Mutating a nanobody against a DUF3791 domain-containing protein

The target is a DUF3791 domain-containing protein from Marinilabiliales, with this sequence: MNILSTINKQLNRQEVLEELVKVFSPYALNLLKSGGDFSYMNMYADNFRDQLLNQTNFSEYDIYTILNEACDISWRNQVNN

The starting nanobody, numbered sequentially rather than by an antibody scheme, is: EVQLVESGGGLVQAGGSLRLSCAASGRTSDIFAMGWFRQAPGKERTFVARINLSDGITYYADSVKGRFTISRDNAKNTVYLQMNSLKPEDTAIYYCAAFALTRDFRFEAYWGQGTQVTVSS

Structure prediction before any mutation:
Amino acid sequence: MNILSTINKQLNRQEVLEELVKVFSPYALNLLKSGGDFSYMNMYADNFRDQLLNQTNFSEYDIYTILNEACDISWRNQVNN
Amino acid sequence: EVQLVESGGGLVQAGGSLRLSCAASGRTSDIFAMGWFRQAPGKERTFVARINLSDGITYYADSVKGRFTISRDNAKNTVYLQMNSLKPEDTAIYYCAAFALTRDFRFEAYWGQGTQVTVSS
């Protein structure tokens, strides 16, 4: 699955973060409700990492921090709702 | 791998208090959050409380707000759930969870074996 192709725009960190939050949100809800697993989030994270490393100047550390922050935001949004 | 050991469960009368503990060991450096979930008989496991390890911010399910408090020790490998004003509907198996993001960019969840909390009326 190609997360970045669906937005068709130049990427900066904030835009990447916001799109990843949208992708993670359905799976974050499952984790909050049932303690499910990260299988789908990891599938998207694999594709996300590969796409960003190949298409941008993001470092592996940048990608790590974006993934971590997106997970946290997705959880906060579900708990607060 | 990460191992989680819960303790502190038991039988208590309504209105009482219990404190659950969860000690994490093993590869704990990748953990970014820890929390508590519970599973009542015949029900799905549901969220109770979470603490983010980076900034200490806490989150609670609406059903436990004002009664339960999640905290951690200064060593950051043990979390606690202080449960006050307990009600029969709090009866459940309580699971500690730890959530990690590995250096390989994989999200992982680790679960304890659970500790029974029974609140009698």
């Amino acid at each position: 699955m190609n997360i970045l192709s669906t937005i068709n725009k130049q990427l900066n960190r904030q835009e990447v973060l916001e799109e990843l939050v949208k992708v993670f949100s359905p799976y974050a809800l499952n984790l909050l409700k049932s303690g499910g697993d990260f299988s789908y989030m990891n599938m998207y994270a694999d594709n996300f990492r590969d796409q960003l490393l190949n298409q941008t100047n993001f470092s592996e550390y940048d990608i790590y921090t974006i993934l971590n922050e997106a997970c946290d935001i997705s959880w906060r949004n579900q708990v607060n709702n | 791998e990460v191992q989680l050991v819960e303790s502190g469960g038991g039988l208590v009368q309504a209105g009482g208090s219990l404190r659950l503990s969860c000690a994490a060991s093993g590869r704990t450096s990748d953990i970014f959050a820890m929390g508590w979930f519970r599973q009542a008989p015949g029900k799905e496991r549901t969220f109770v409380a979470r603490i983010n390890l980076s900034d200490g911010i806490t989150y609670y399910a609406d059903s436990v707000k004002g009664r339960f408090t999640i905290s951690r020790d200064n060593a950051k490998n043990t979390v606690y759930l202080q449960m006050n004003s307990l009600k029969p509907e709090d009866t459940a198996i309580y699971y500690c969870a730890a959530f990690a993001l590995t250096r390989d960019f994989r999200f992982e969840a680790y679960w304890g074996q659970g500790t029974q909390v029974t609140v009698s009326s």

Every structure and every change in binding described here is a prediction, not a measurement.

Relative to the starting nanobody, our working design, p.Phe99Tyr makes the predicted interaction neither stronger nor weaker. In CDR3, Phe99 rests against target Phe38 and Trp75. Tyrosine keeps only the Phe38 contact, so its hydroxyl seems tolerated but unhelpful. The mutation is not kept.

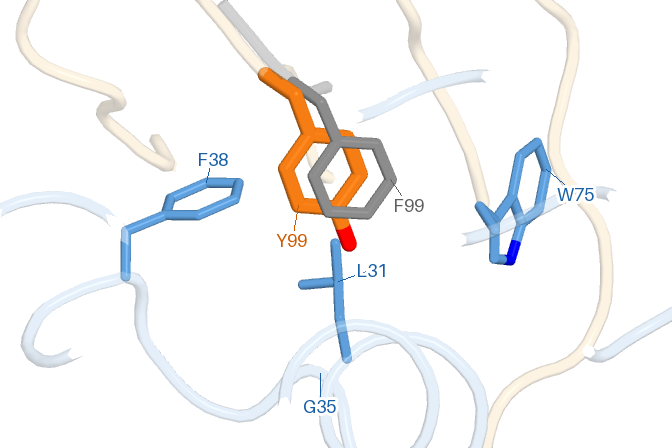
p.Phe99Tyr near target Leu31, Gly35, Phe38 and Trp75, with the old side chain gray, the new one orange and target residues blue. Throughout, dashed lines are the polar contacts of just the one model drawn; the discussion ignores those that don't recur across predictions.

Under p.Thr102Ile, predicted binding is worse. Thr102 of CDR3 only grazes target Tyr64, yet the isoleucine variant cannot be placed reliably on the target. The contacts do not explain this loss, and threonine stays.

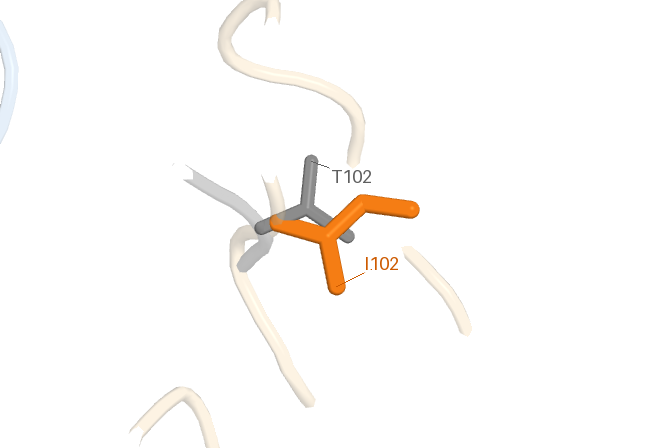
p.Thr102Ile, with no target residue close enough to be drawn.

Consider p.Phe32Leu, p.Tyr59Ile and p.Arg106Lys, which together leave modelled binding about the same. In CDR1, residue 32 moves from target Asn68 and Cys71 to Trp75. In CDR2, residue 59 trades target Arg76 for Leu32, while Lys106 of CDR3 loosens its contact with target Asn42. Target Asp72 loses a salt bridge to binder Arg50 but gains a hydrogen bond to binder Ser54. Gains and losses may cancel, and nothing is carried forward.

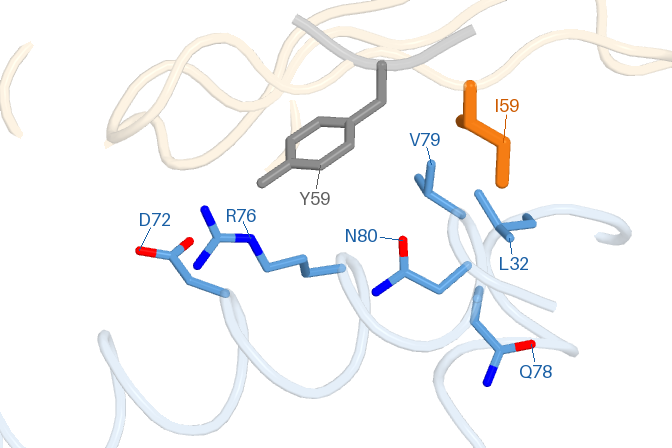
p.Tyr59Ile near target Leu32, Asp72, Arg76, Gln78, Val79 and Asn80.

Relative to the working design, p.Phe105Pro is predicted to disfavor complex formation strongly. The CDR3 ring of Phe105 lies against target Arg49, Glu60, Ile63, Tyr64 and Leu67. With proline, no dependable complex emerges, probably because it cannot cover this surface and also constrains the loop backbone. Phe105 stays.

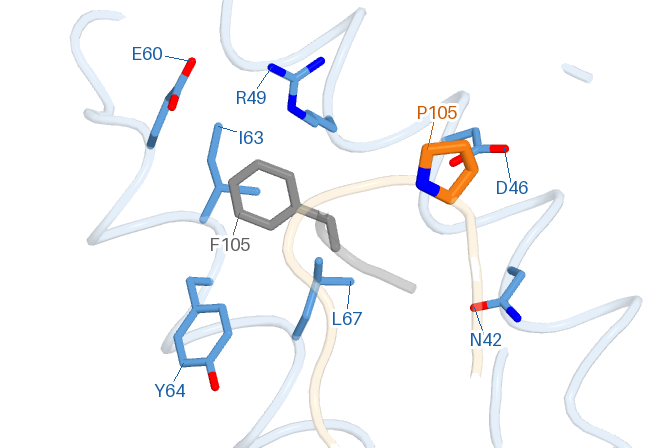
p.Phe105Pro, laid onto the earlier pose, near target Arg49, Glu60, Ile63, Tyr64 and Leu67.

The next design, p.Phe107Ile, is expected to bind worse. Phe107 of CDR3 sits in a hydrophobic pocket of target Phe24, Phe38, Met41, Leu67 and Cys71, and its backbone hydrogen-bonds to target Asn42. The variant's position is uncertain, but a smaller, branched side chain plausibly fits this pocket poorly. It is dropped.

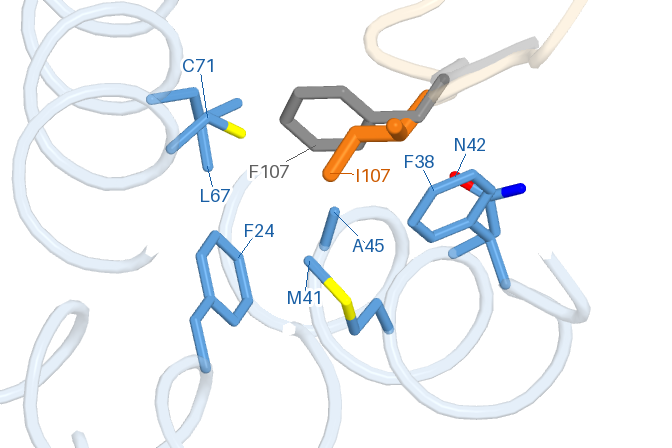
p.Phe107Ile near target Phe24, Phe38, Met41, Leu67 and Cys71.

Relative to the working design, p.Phe107Leu makes the computed interaction weaker. Leucine branches farther from the backbone than isoleucine, yet again gives no reliable model of the complex. Hydrophobicity alone seems insufficient without the size and flat shape of the ring. Phe107 stays.

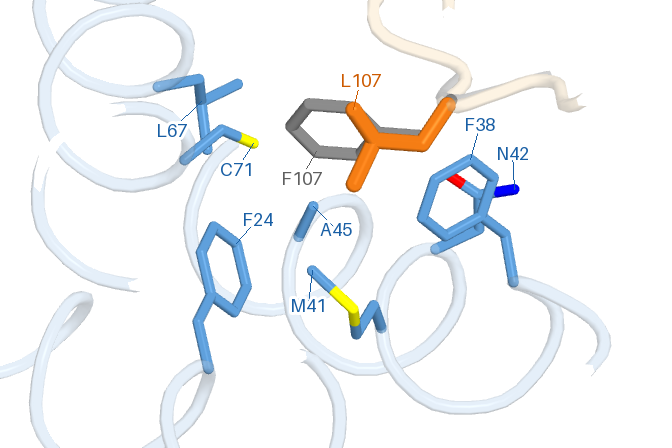
p.Phe107Leu near target Phe24, Phe38, Met41, Leu67 and Cys71.

Under p.Phe32Tyr, p.Tyr59Ile, p.Phe105Met and p.Arg106Thr, predicted binding is far worse, and the binding geometry is unresolved. Losing the Phe105 ring beside target Tyr64 and Leu67 is a plausible cause, but the other mutations could contribute. The set is discarded.

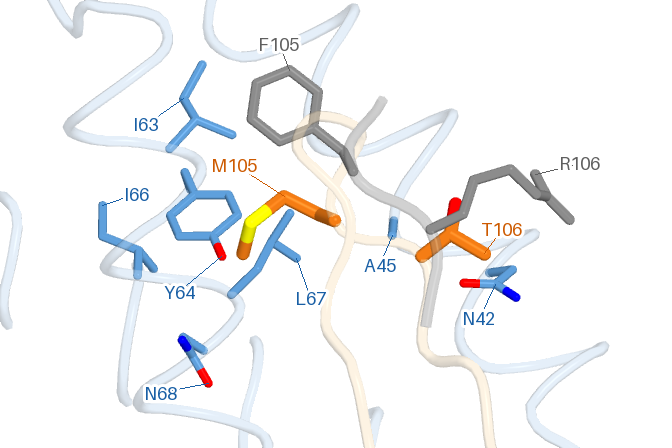
p.Phe105Met and p.Arg106Thr, laid onto the earlier pose, near target Asn42, Ile63, Tyr64 and Leu67.

Consider p.Arg106Gln, p.Phe107Thr and p.Glu108Ala, which greatly worsen predicted binding and leave the complex ill-defined. Binder Arg106 touches target Asn42, and Glu108 only brushes target Phe38. Small, polar threonine would suit the pocket around residue 107 badly, although its effect is not isolated here. None is retained.

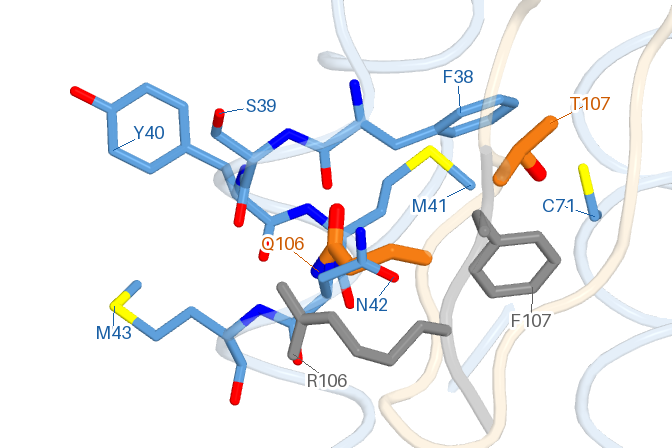
p.Phe107Thr and p.Arg106Gln, laid onto the earlier pose, near target Phe38, Met41, Asn42 and Cys71.

The combination of p.Phe32Leu, p.Leu101Phe and p.Phe107Leu seems, in the prediction, to disfavor complex formation. Leu101 of CDR3 nestles against target Tyr64, Leu67 and Asn68, but the variant has no trustworthy placement. Since p.Phe107Leu is unfavorable alone, this says little about the other mutations. The working design stands.

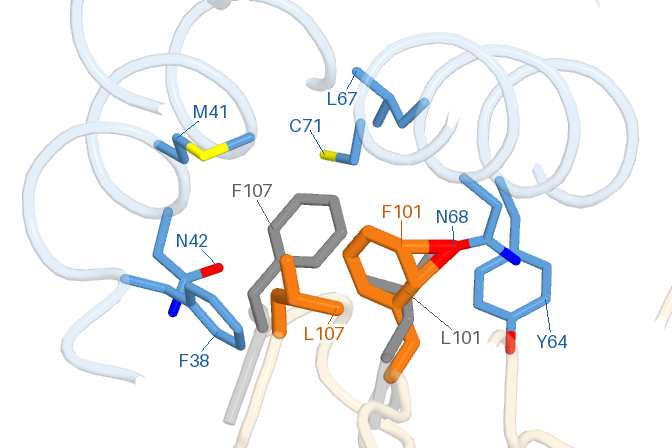
p.Phe107Leu and p.Leu101Phe near target Phe38, Met41, Tyr64, Leu67 and Asn68.

A design with p.Asn52Thr, p.Ser54Arg and p.Glu108Lys is expected to bind better. In CDR2, Asn52 hydrogen-bonds to target Asp72, whereas Thr52 leans on target Trp75 and Arg76. Ser54 has no steady partner, but Arg54 reaches Asp72, which loses its salt bridge to binder Arg50. Residue 108 stays peripheral. A positive charge near Asp72 and closer packing around Trp75 may help, though no mutation can be credited alone. This becomes the working design.

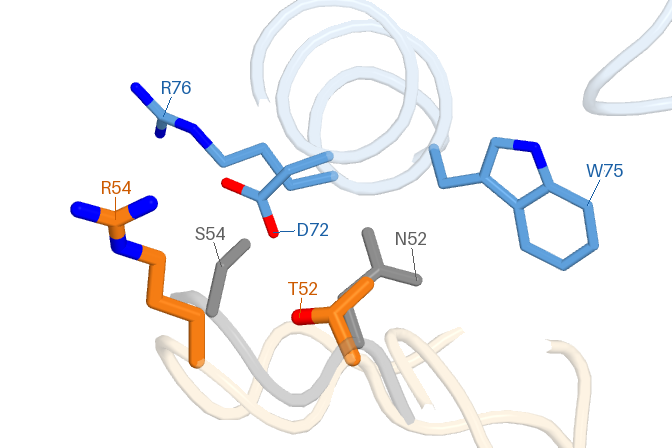
p.Asn52Thr and p.Ser54Arg near target Asp72, Trp75 and Arg76, with the old binder laid onto the new pose.

Relative to the new working design, p.Thr52Tyr, p.Arg103Leu and p.Phe107Ile make the predicted interaction much weaker, with no clear binding arrangement. Isoleucine at 107 is already suspect. Replacing Thr52 beside target Trp75, or CDR3 Arg103 beside target Tyr64, may add to the cost. All are dropped.

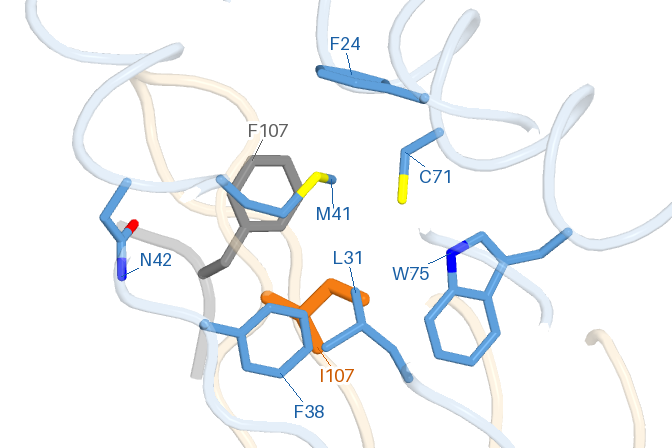
p.Phe107Ile, laid onto the earlier pose, near target Phe24, Phe38, Met41 and Cys71.

Under p.Phe99Tyr, p.Lys108Phe and p.Ala109Ile, computed binding is far worse, and the nanobody cannot be positioned reliably. All these CDR3 residues border target Phe38. Tyr99 alone is neutral in the starting design, so added bulk at 108 and 109 may crowd this edge, although that is untested. The set is not kept.

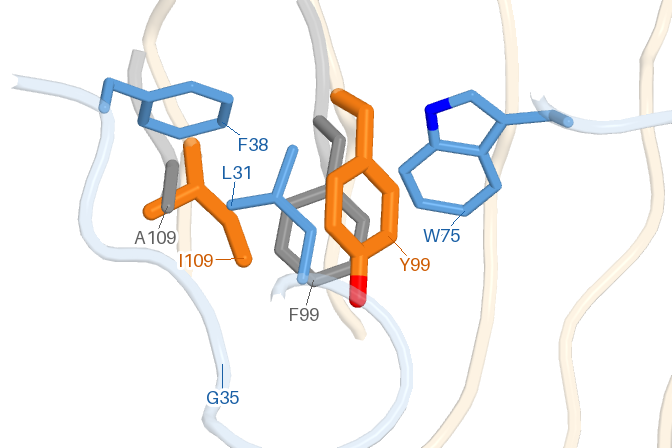
p.Phe99Tyr and p.Ala109Ile near target Leu31, Gly35, Phe38 and Trp75.

Consider p.Arg50Pro, which improves predicted binding. Arg50 of CDR2 touches target Leu32 and hydrogen-bonds to the backbone of target Trp75 and Gln78. Proline gives up those bonds and fits against Leu32 and Trp75, while binder Ile57 gains contact with target Val79. A compact, nonpolar residue apparently suits this hydrophobic patch better than a long, charged one. Pro50 joins the working design.

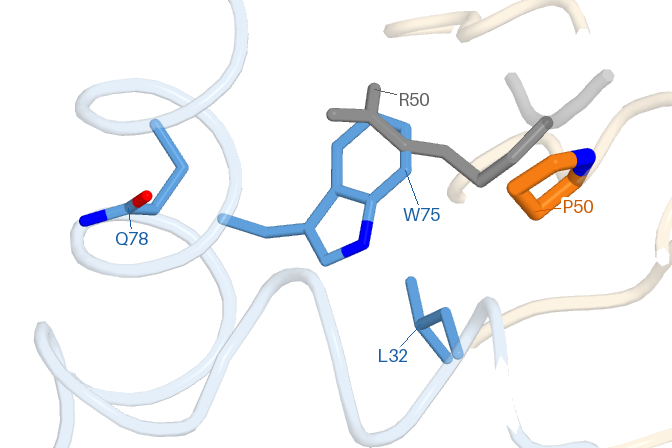
p.Arg50Pro near target Leu32, Trp75 and Gln78.

Together, p.Ile57Val, p.Tyr59Val, p.Leu101Trp and p.Phe105Arg are predicted to disfavor complex formation strongly. Both CDR2 valines lose contact with target Trp75, while Trp101 additionally reaches target Ala45. Arg105 forms a salt bridge with target Glu60, but approaches the like-charged Arg49 and abandons Ile63, Tyr64 and Leu67. The new ion pair probably cannot repay the lost packing. The working design is unchanged.

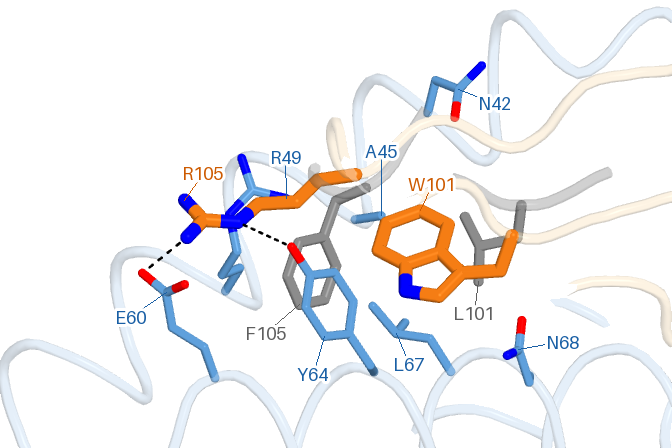
p.Phe105Arg and p.Leu101Trp near target Ala45, Arg49, Glu60, Tyr64 and Leu67.

A design with p.Leu101Tyr, p.Phe105Leu and p.Phe107Trp is expected to bind worse. Tyr101 loses the backbone hydrogen bond to target Tyr64, and Leu105 retains only target Arg49 and Tyr64. Trp107 gains target Phe24 and Ala45 but loses Leu67 and Cys71, suggesting that a larger ring sits differently in the pocket. The blame cannot be divided, and none is kept.

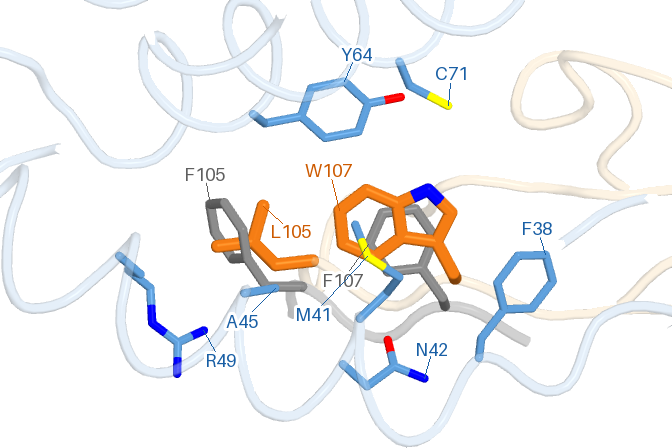
p.Phe107Trp and p.Phe105Leu near target Phe38, Met41, Arg49, Tyr64 and Cys71.

Relative to the working design, p.Phe32His makes the modelled interaction weaker. Phe32 now touches target Phe38, whereas histidine turns to target Cys71 and hydrogen-bonds to Asp72. Binder Arg54 loses the salt bridge it has formed with Asp72, so the two may compete for that carboxylate. This design is set aside.

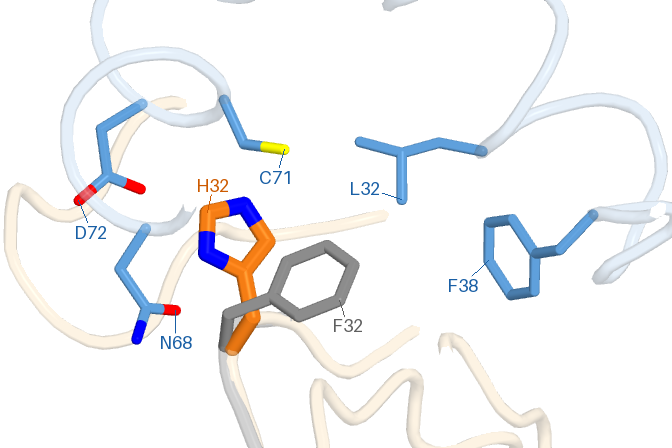
p.Phe32His near target Leu32, Phe38, Asn68, Cys71 and Asp72.

Under p.Phe32His, p.Asp55Gly, p.Thr58Val and p.Tyr59Thr, predicted binding is far better. His32 now hydrogen-bonds to target Asn68 and touches Cys71, Asp72 and Trp75, while binder Arg54 keeps its salt bridge. In CDR2, Gly55 gives up a salt bridge to target Arg76, and Thr59 loses the tyrosine's contacts with target Leu29, Lys33 and Trp75. Val58, where threonine made only glancing contact, settles against target Leu32 and Gln78 and pairs its backbone with that of Asn80. Since His32 alone is unfavorable, the gain presumably depends on the reshaped CDR2. All these mutations are kept.

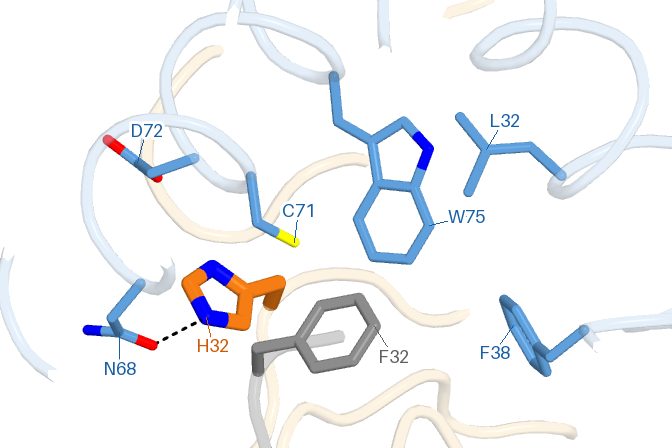
p.Phe32His near target Leu32, Phe38, Asn68, Cys71, Asp72 and Trp75.

This is the best design overall, with a confidently modelled interface and far better predicted binding than the start: EVQLVESGGGLVQAGGSLRLSCAASGRTSDIHAMGWFRQAPGKERTFVAPITLRGGIVTYADSVKGRFTISRDNAKNTVYLQMNSLKPEDTAIYYCAAFALTRDFRFKAYWGQGTQVTVSS

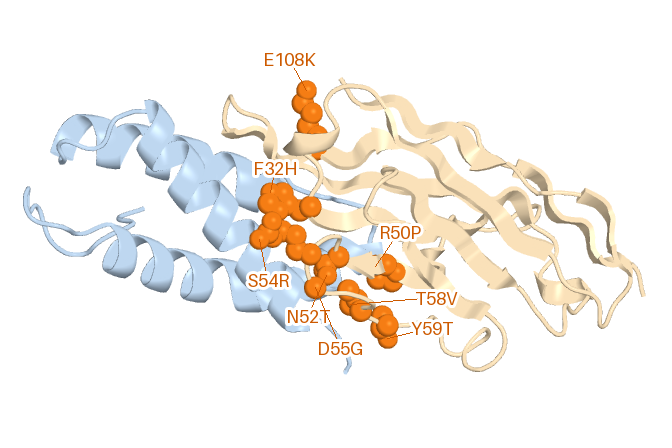
The final complex, with the target pale blue, the binder pale orange and side chains that differ from the start as orange spheres.

Against this target, the predictions favor keeping the hydrophobic residues of CDR3. Phe107 fills the pocket around target Phe38, Met41 and Cys71, Phe105 and Leu101 cover target Tyr64 and Leu67, and an aromatic residue at 99 meets target Phe38. Aliphatic replacements at 107, proline at 105 and isoleucine at 102 are each disfavored. Charge at 105 and extra bulk at 101, 107, 108 or 109 also fare poorly, though only tested in combinations.

The predicted gains come with changes in and around CDR2. They favor compact Pro50 near target Leu32 and, as parts of sets, Thr52 against target Trp75, positive Arg54 at target Asp72, and nonpolar Val58 with backbone pairing to target Asn80. His32 is favored only in the company of Gly55, Val58 and Thr59, where it bonds to target Asn68 and leaves Arg54 paired with Asp72.